Student: How does a nanobody grip a site that mixes greasy side chains, charges of both signs and exposed backbone? The target is the protein component of bacterial ribonuclease P: MLAKDIKLSRKDNIREIIEKGTEIRSSYFVIKISPSDSDHTKFAVVVSSKISKKAVERNKLRRRIYEIIRLNLNKFSIEPAEKIVILTRSRAISASYKTLENELIKIL

The starting nanobody, numbered sequentially like the target, is: EVQLVESGGGLVQAGGSLGLSCSASGLTDSIKVMGWYRQAPGKQREFVARIWRQGVALYADTVKGRFTISRDNAKNTVYLQMNSLKPEDTAVYYCSSDLIGGGKYWGQGTLVTVSS

Modelled complex:
């Protein structure tokens, strides 16, 4: 069984998705969504330096969110295929794994 | 489990308008996204529009500016207003609902025929 690559690439013009994408806000995330012509939904996770000055903390949060996405794809509404950018808000840095997981399942 | 019932399909001339509705019943508190898909004869089912509970909508490029999706959360009903209809919009239109935690449900479909 092939594992699908769930990450947006540099060719996907992530800035355009952030600027023009359909927006859903929650306490922990701002979600930007654009249509995709690929065969499956792909994600990018953006953790701003405004959230934490420590790169280690930002990278840990980013990895945690990607893990949540990989483990819960079957619970998301990902048909049709979309390009999704997940921007973290400040509350996300101190939130539990379960809280972030539950929020993403509810939105996505 | 959720049951979906579409209505509003019919025959309309090109350039005309038609409104579809879809009522959900059952475990409706768990619905996070409702949407419309369509299937023309001999083609795969394709996405038309979807709307989250908060009222945020996403459209296929082929219908942007012509179709409007909306929902009434109190009635668990989603609507599709179709304007400036073209013969290529002819299809069976299916309502869908996606539940929190997974699961996707479909209606039986309603036929829209757009004559030239």
């Amino acid at each position: 069984m092939l594992a699908k690559d769930i990450k947006l690439s540099r060719k996907d013009n992530i800035r355009e998705i952030i600027e023009k994408g359909t927006e859903i806000r929650s306490s922990y995330f701002v979600i930007k969504i654009s249509p995709s012509d690929s065969d499956h939904t792909k994600f990018a996770v953006v953790v701003s330096s405004k959230i934490s000055k420590k790169a280690v903390e930002r990278n840990k949060l980013r990895r945690r969110i990607y893990e949540i996405i990989r483990l819960n794809l079957n619970k998301f509404s990902i048909e049709p295929a979309e390009k999704i950018v997940i921007l973290t808000r400040s509350r996300a840095i101190s939130a539990s794994y379960k809280t972030l997981e539950n929020e993403l399942i509810k939105i996505l | 489990e959720v049951q979906l019932v579409e209505s509003g399909g019919g025959l309309v001339q090109a350039g005309g308008s038609l409104g579809l509705s879809c009522s959900a019943s059952g475990l409706t508190d768990s619905i996070k996204v409702m949407g419309w898909y369509r299937q023309a004869p001999g083609k795969q089912r394709e996405f038309v529009a979807r709307i989250w509970r908060q009222g945020v909508a996403l459209y296929a490029d082929t219908v942007k500016g012509r179709f409007t999706i909306s929902r009434d959360n109190a009635k668990n009903t989603v609507y599709l207003q179709m304007n400036s209809l073209k013969p290529e919009d002819t299809a069976v239109y299916y309502c869908s609902s996606d539940l929190i935690g997974g699961g996707k449900y479909w209606g039986q479909g309603t036929l829209v025929t757009v004559s030239s």

Tutor: Structures and binding effects here are all predictions and may be mistaken. In CDR2, binder Trp52, Val56 and Leu58 cover a patch including target Ile24, Ile33 and Pro35, while binder Arg50 reaches the target's 77–82 stretch. Binder Lys32 in CDR1 hydrogen-bonds to the backbone of target Lys75 and Ile105, and CDR3 lies alongside.

Student: Suppose the binder acquires tyrosine in place of Ala57, phenylalanine in place of Leu58 and aspartate in place of Gly101. Which way does binding move?

Tutor: Sharply downward, most likely. Phe58 keeps target Pro35 but loses leucine's contact with target Glu82, while Tyr57 and Asp101 only graze the target. The ring at 58 may fit poorly, but the three edits share the blame.

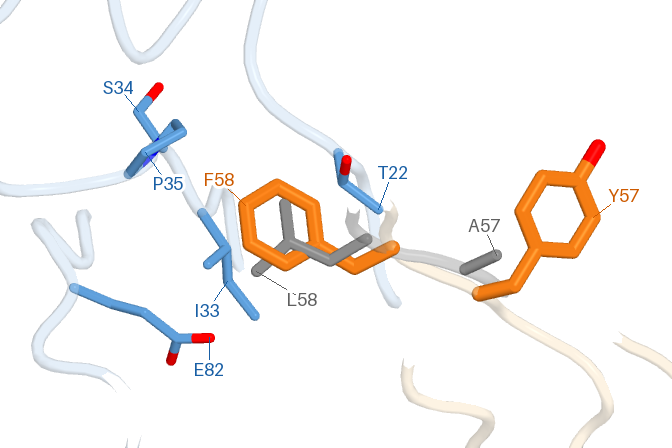
Phenylalanine replacing Leu58 and tyrosine replacing Ala57 near target Thr22, Pro35 and Glu82, with old side chains gray, new ones orange and target residues blue. Only one of the repeated predictions is pictured each time, with dashes for its possible hydrogen bonds; the text goes by what most predictions agree on, which may be fewer bonds.

Student: Do arginine in place of Trp52 and leucine in place of CDR3's Asp98 leave binding intact?

Tutor: Yes, it is predicted to be essentially untouched. Arg52 gives up target Ile24 but gains a salt bridge to Glu82 and more backbone hydrogen bonds. Leu98 cannot hydrogen-bond to target Ser77, and binder Tyr37 and Arg50 lose backbone bonds. Gains and losses may cancel, and the starting design stays.

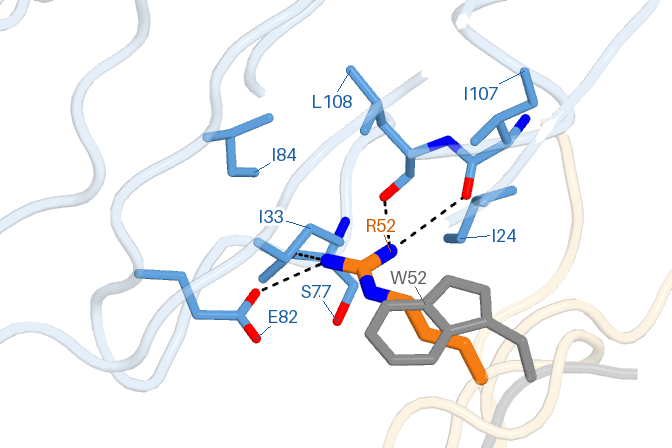
Arginine replacing Trp52 near target Ile33, Ser77, Glu82 and Ile107.

Student: What happens with tyrosine in place of Trp52 and glutamate in place of Asp98?

Tutor: Predicted binding gets weaker. Glu98 preserves the contacts with target Ser77, and Tyr52 still covers Ile24 and Ile33. However, tryptophan's hydrogen bond to the target's Ile107 backbone disappears, as does one from binder Arg50, which may explain the decline.

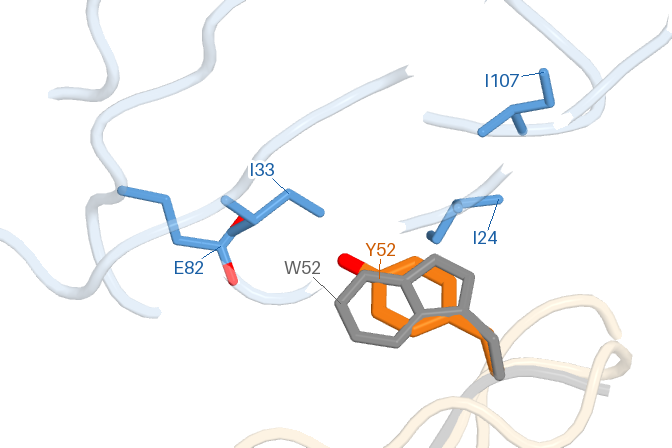
Tyrosine replacing Trp52 near target Ile24, Ile33 and Ile107.

Student: With lysine in place of Arg50, isoleucine in place of Ala57 and glutamate in place of Gly101, where would binding go?

Tutor: Upward, most likely, making this the best design so far. Lys50 keeps the bridge to target Glu82 and adds a bond to the Ser77 side chain. Glu101 forms a new salt bridge with target Lys75, while Ile57 merely brushes Thr22. The charged edits are plausible contributors, though this step isolates neither.

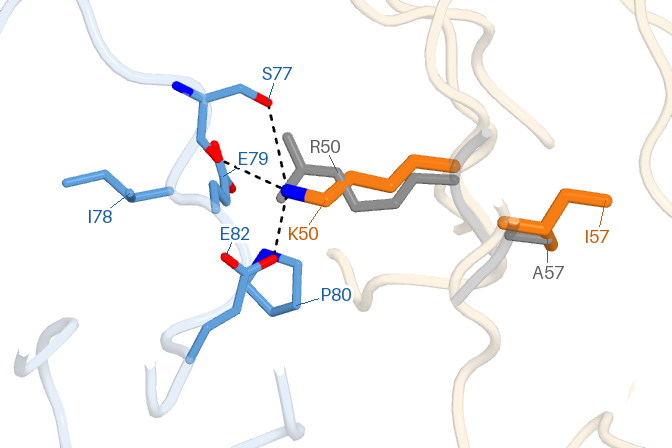
Lysine replacing Arg50 and isoleucine replacing Ala57, with target Ser77, Glu79 and Glu82.

Student: Does binding survive valine in place of Ile57, aspartate in place of Ile100 and methionine in place of Gly102?

Tutor: Not fully; the prediction is that they impair it. None makes a firm contact, and binder Glu101 loses its bridge to target Lys75. The two CDR3 edits may unsettle that loop.

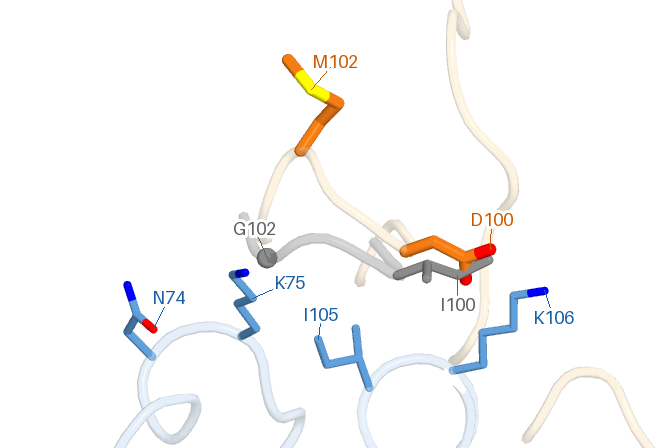
Aspartate replacing Ile100 and methionine replacing Gly102 near target Lys75, Ile105 and Lys106.

Student: What about just valine in place of Ile57?

Tutor: Predicted binding is roughly unchanged, so Ile57 stays. Either side chain only skims target Thr22, which points to the CDR3 edits as the previous step's problem.

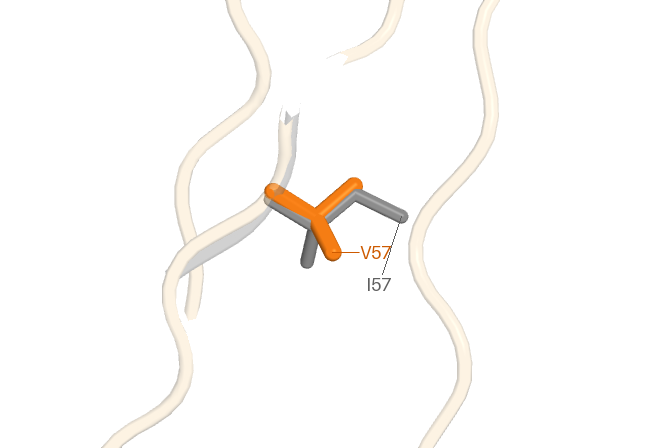
Valine replacing Ile57, with no target residue near enough to draw.

Student: If the best design so far takes serine in place of Lys50 and glutamine in place of Leu58, which way does binding move?

Tutor: Steeply downward, most likely. The complex cannot be modelled reliably, so new contacts are unknown. Serine lacks the charge and reach to bridge to target Glu82, and glutamine puts a polar group where leucine lay against Pro35. Either could matter.

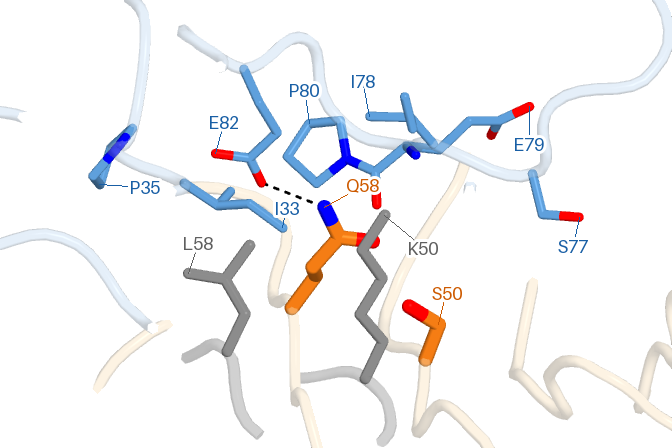
Serine replacing Lys50 and glutamine replacing Leu58 near target Pro35, Ser77 and Glu82.

Student: Does proline in place of Val56 leave binding intact?

Tutor: Yes, and it is predicted to improve it, so we carry it forward. Pro56 keeps target Ile24 and adds Glu23, while the backbone of binder Ile57 gains a hydrogen bond to target Thr22. Proline restricts the backbone, perhaps holding CDR2 in a shape that suits this strand.

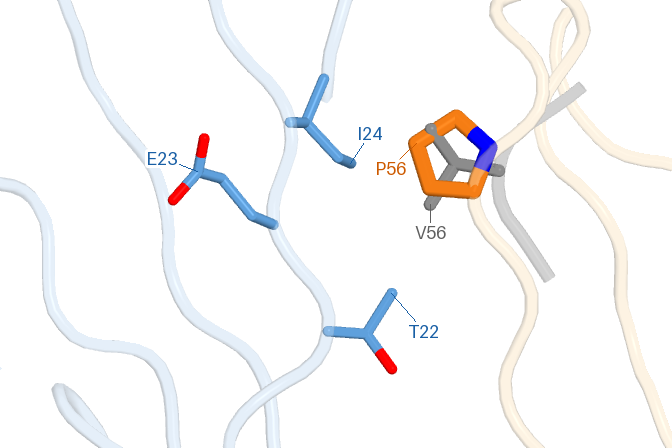
Proline replacing Val56 beside target Thr22, Glu23 and Ile24.

Student: What happens with arginine in place of Lys50 and threonine in place of Asp98?

Tutor: Predicted binding gets much weaker. Arg50 keeps the bridge to target Glu82, but both positions lose their hydrogen bonds to Ser77, and binder Ile100 slips off target Ile105. Leaving that serine without these partners may be costly.

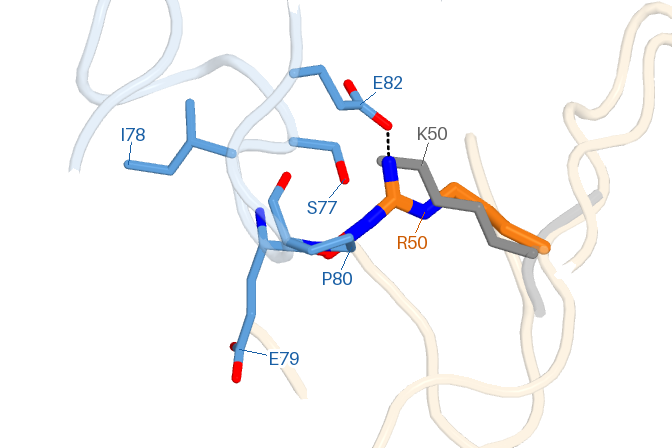
Arginine replacing Lys50 near target Ser77, Glu79 and Glu82.

Student: Where would leucine in place of Asp98, alone, move binding?

Tutor: Probably nowhere; it stays flat, and Asp98 remains. Leucine trades the hydrogen bond to target Ser77 for contact with Phe76 while still resting against the serine. That bond appears dispensable here.

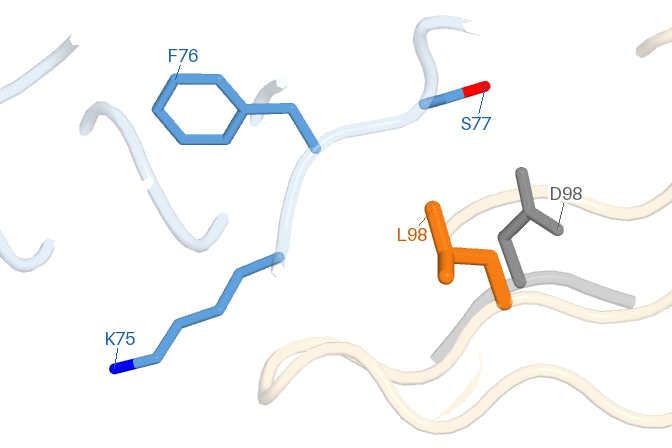
Leucine replacing Asp98 near target Phe76 and Ser77.

Student: On the current design, do arginine in place of Trp52 and leucine in place of Asp98 preserve binding?

Tutor: Yes, and predicted binding improves, so both are kept. Arg52 lies against target Ile33, bridges to Glu82 and hydrogen-bonds to the backbone of Ser77, Ile107 and Leu108. Its long stem and many donors suit a partly greasy spot lined with oxygens. Since Leu98 alone was neutral, arginine probably drives the gain. The same pair did nothing earlier, so context matters; perhaps Lys50 is an easier neighbour than Arg50.

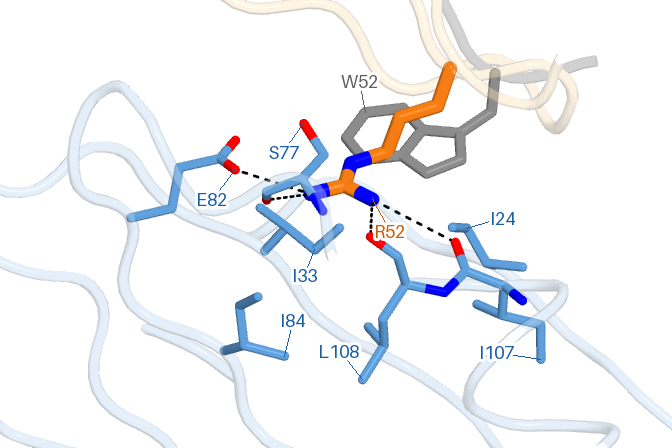
Arginine replacing Trp52 among target Ile33, Ser77, Glu82, Ile107 and Leu108.

Student: What happens with proline in place of Arg52, histidine in place of Ile100 and leucine in place of Gly102?

Tutor: Predicted binding gets far weaker, and no dependable binding arrangement emerges. Proline cannot supply arginine's hydrogen bonds or charge, and Ile100 had been nestling against target Ile105 and Lys106. The causes cannot be separated.

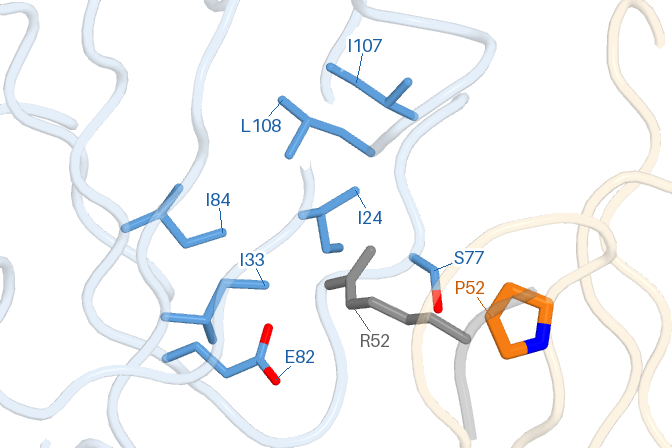
Proline replacing Arg52 near target Ile33, Glu82 and Ile107.

Student: Imagine glycine in place of Leu58 and aspartate in place of Glu101. Which way does binding go?

Tutor: Probably nowhere, so neither is adopted. Gly58 abandons target Pro35, Pro80 and Glu82, and the shorter Asp101 loses the bridge to Lys75. Binder framework residues Tyr37 and Phe47 gain contacts with target Glu79, possibly compensating.

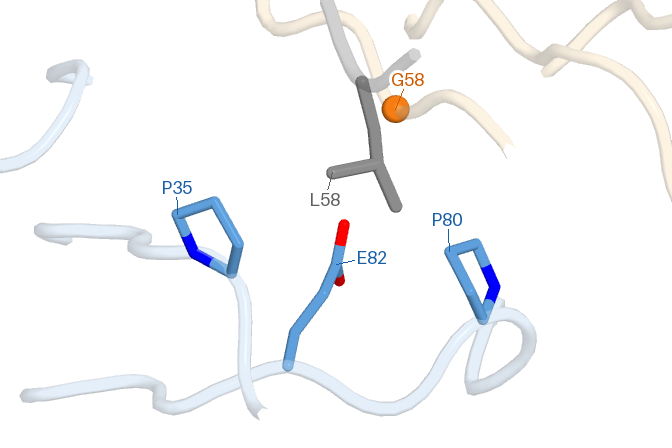
Glycine replacing Leu58 near target Pro35, Pro80 and Glu82.

Student: Does binding withstand valine in place of Leu58, aspartate in place of Leu98 and tyrosine in place of Ile100?

Tutor: No, it is predicted to suffer badly. Val58 hardly reaches the target, and Tyr100 loses target Ile105, although Asp98 regains its bond to Ser77. Since glycine at 58 and aspartate at 98 were tolerated before, Tyr100 is a suspect, though unproven.

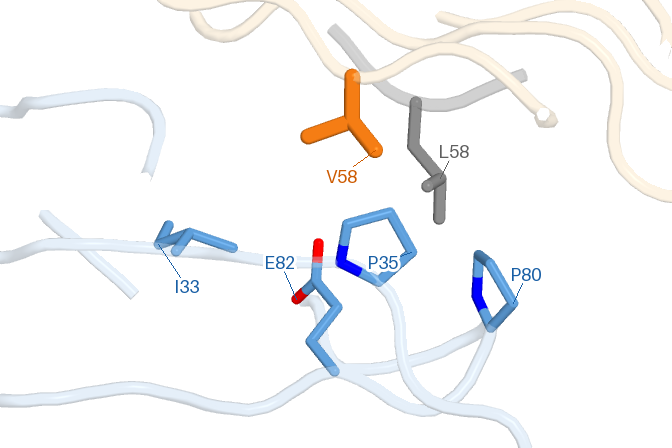
Valine replacing Leu58 near target Ile33, Pro35 and Glu82.

Student: What happens with leucine in place of Pro56?

Tutor: Predicted binding weakens. Leu56 keeps target Thr22 and Ile24 and reaches Ile33, but binder Arg52 loses its own contact there. Leucine may crowd the arginine, and it lacks proline's stiffness.

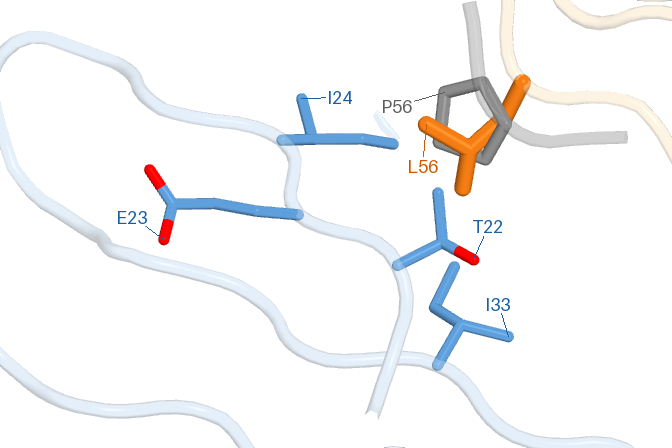
Leucine replacing Pro56 near target Thr22, Ile24 and Ile33.

Student: Where would serine in place of Arg52 and tyrosine in place of Ile100 take binding?

Tutor: Far downward, most likely, with no trustworthy model of the complex. Serine is too short to span arginine's partners, from target Glu82 to Leu108, though Tyr100 may contribute too.

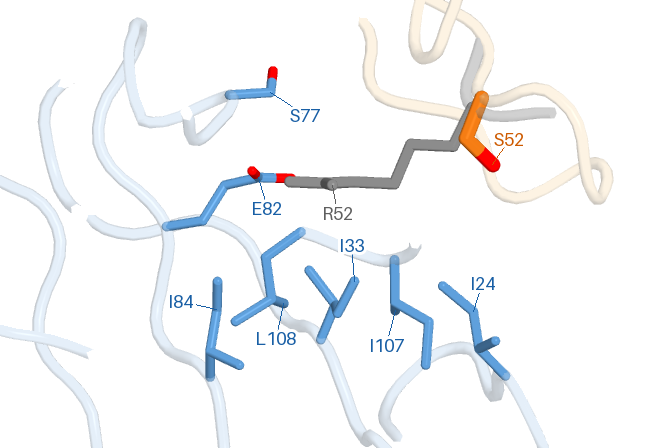
Serine replacing Arg52, overlaid on the earlier design's pose, near target Glu82, Ile107 and Leu108.

Student: Does arginine in place of Lys50, by itself, leave binding intact?

Tutor: No, it impairs predicted binding. Both residues hydrogen-bond to target Ser77 and bridge to Glu82, so the contacts don't explain it. Arginine's broader tip may simply fit less well.

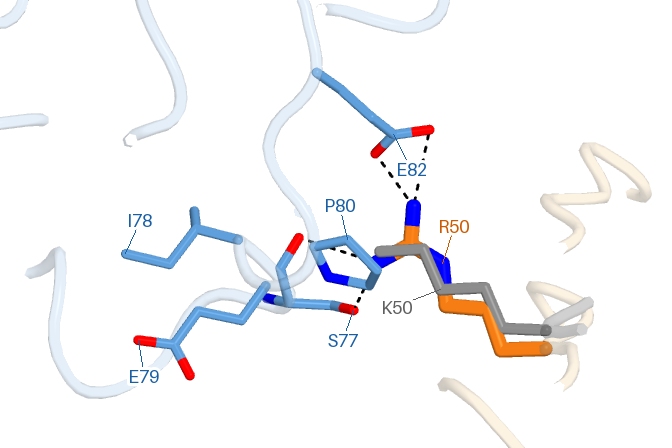
Arginine replacing Lys50 beside target Ser77 and Glu82.

Student: What happens with leucine in place of Val33, leucine in place of Arg53 and glutamine in place of Leu98?

Tutor: Predicted binding falls sharply. Gln98 hydrogen-bonds to target Phe76 and Ser77, and Leu33 presses against that serine, but binder Lys50 loses its bond to it. Leu53, like the arginine, makes no lasting contact. The new contacts may come at the lysine's expense.

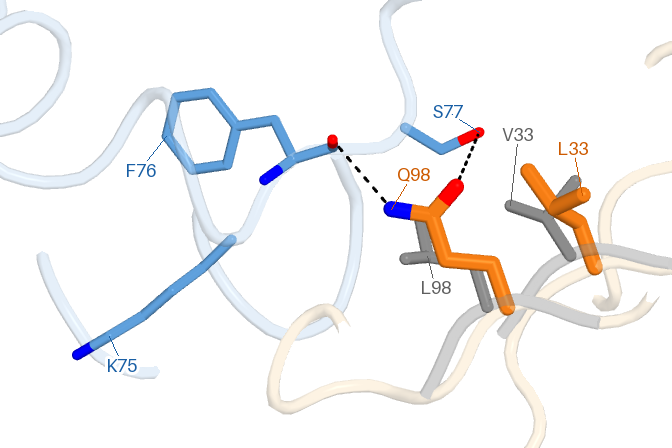
Glutamine replacing Leu98 and leucine replacing Val33 near target Phe76 and Ser77.

Student: With glutamate in place of Gln54 and tyrosine in place of Pro56, which way does binding move?

Tutor: Strongly downward, most likely. Tyr56 leaves target Ile24 for Ile33 and Glu82, both partners of binder Arg52, while Glu54 puts a charge against the greasy Ile24. Crowding, lost stiffness or poorly solvated charge could each contribute.

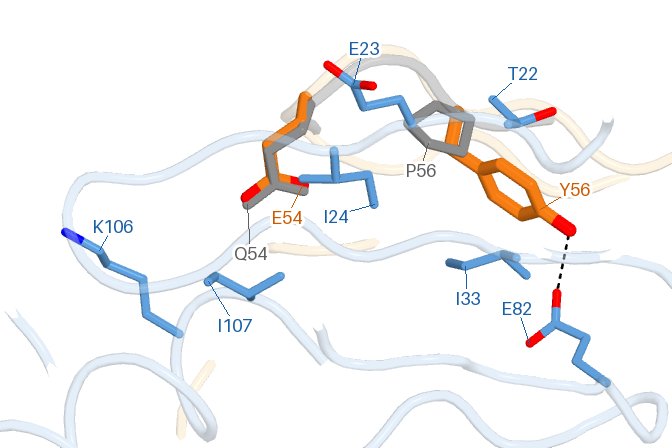
Tyrosine replacing Pro56 and glutamate replacing Gln54 near target Ile24, Ile33 and Glu82.

Student: Which design is best overall?

Tutor: The one carrying Lys50, Arg52, Pro56, Ile57, Leu98 and Glu101. It has a confidently modelled interface and is predicted to bind far better than the start: EVQLVESGGGLVQAGGSLGLSCSASGLTDSIKVMGWYRQAPGKQREFVAKIRRQGPILYADTVKGRFTISRDNAKNTVYLQMNSLKPEDTAVYYCSSLLIEGGKYWGQGTLVTVSS

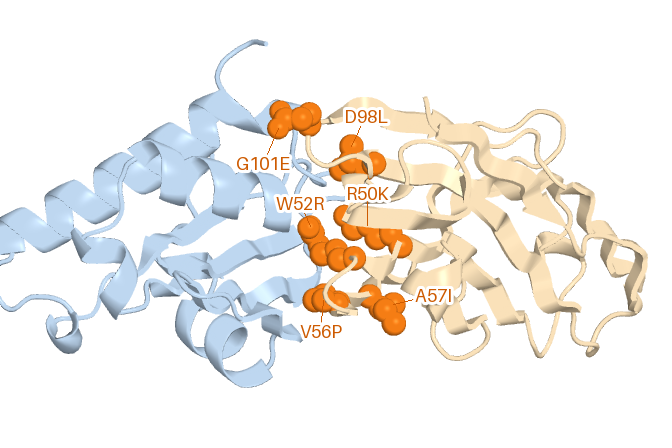
The whole final complex, with the target pale blue, the binder pale orange and the changed side chains as orange spheres.

Student: So what does this target want from a binder?

Tutor: The predictions favor long, positive hydrogen-bond donors around target Ser77 and Glu82: lysine at binder position 50 and arginine at 52, which also engages the backbone at the target's C-terminus. They favor compact, rigid proline at 56 against target Thr22 and Ile24. Binder Lys32 and Ile100 hold the region around target Ile105, though neither was tested alone. Leu58 and Glu101 make contacts that appear replaceable, 57 accepts isoleucine or valine, and 98 accepts leucine or aspartate.

The predictions disfavor arginine at 50 and bulk at 56. Short side chains at 50 or 52 and replacements of Ile100 also look risky, though they only appeared alongside other edits. Be wary of new contacts that displace those of Lys50 or Arg52.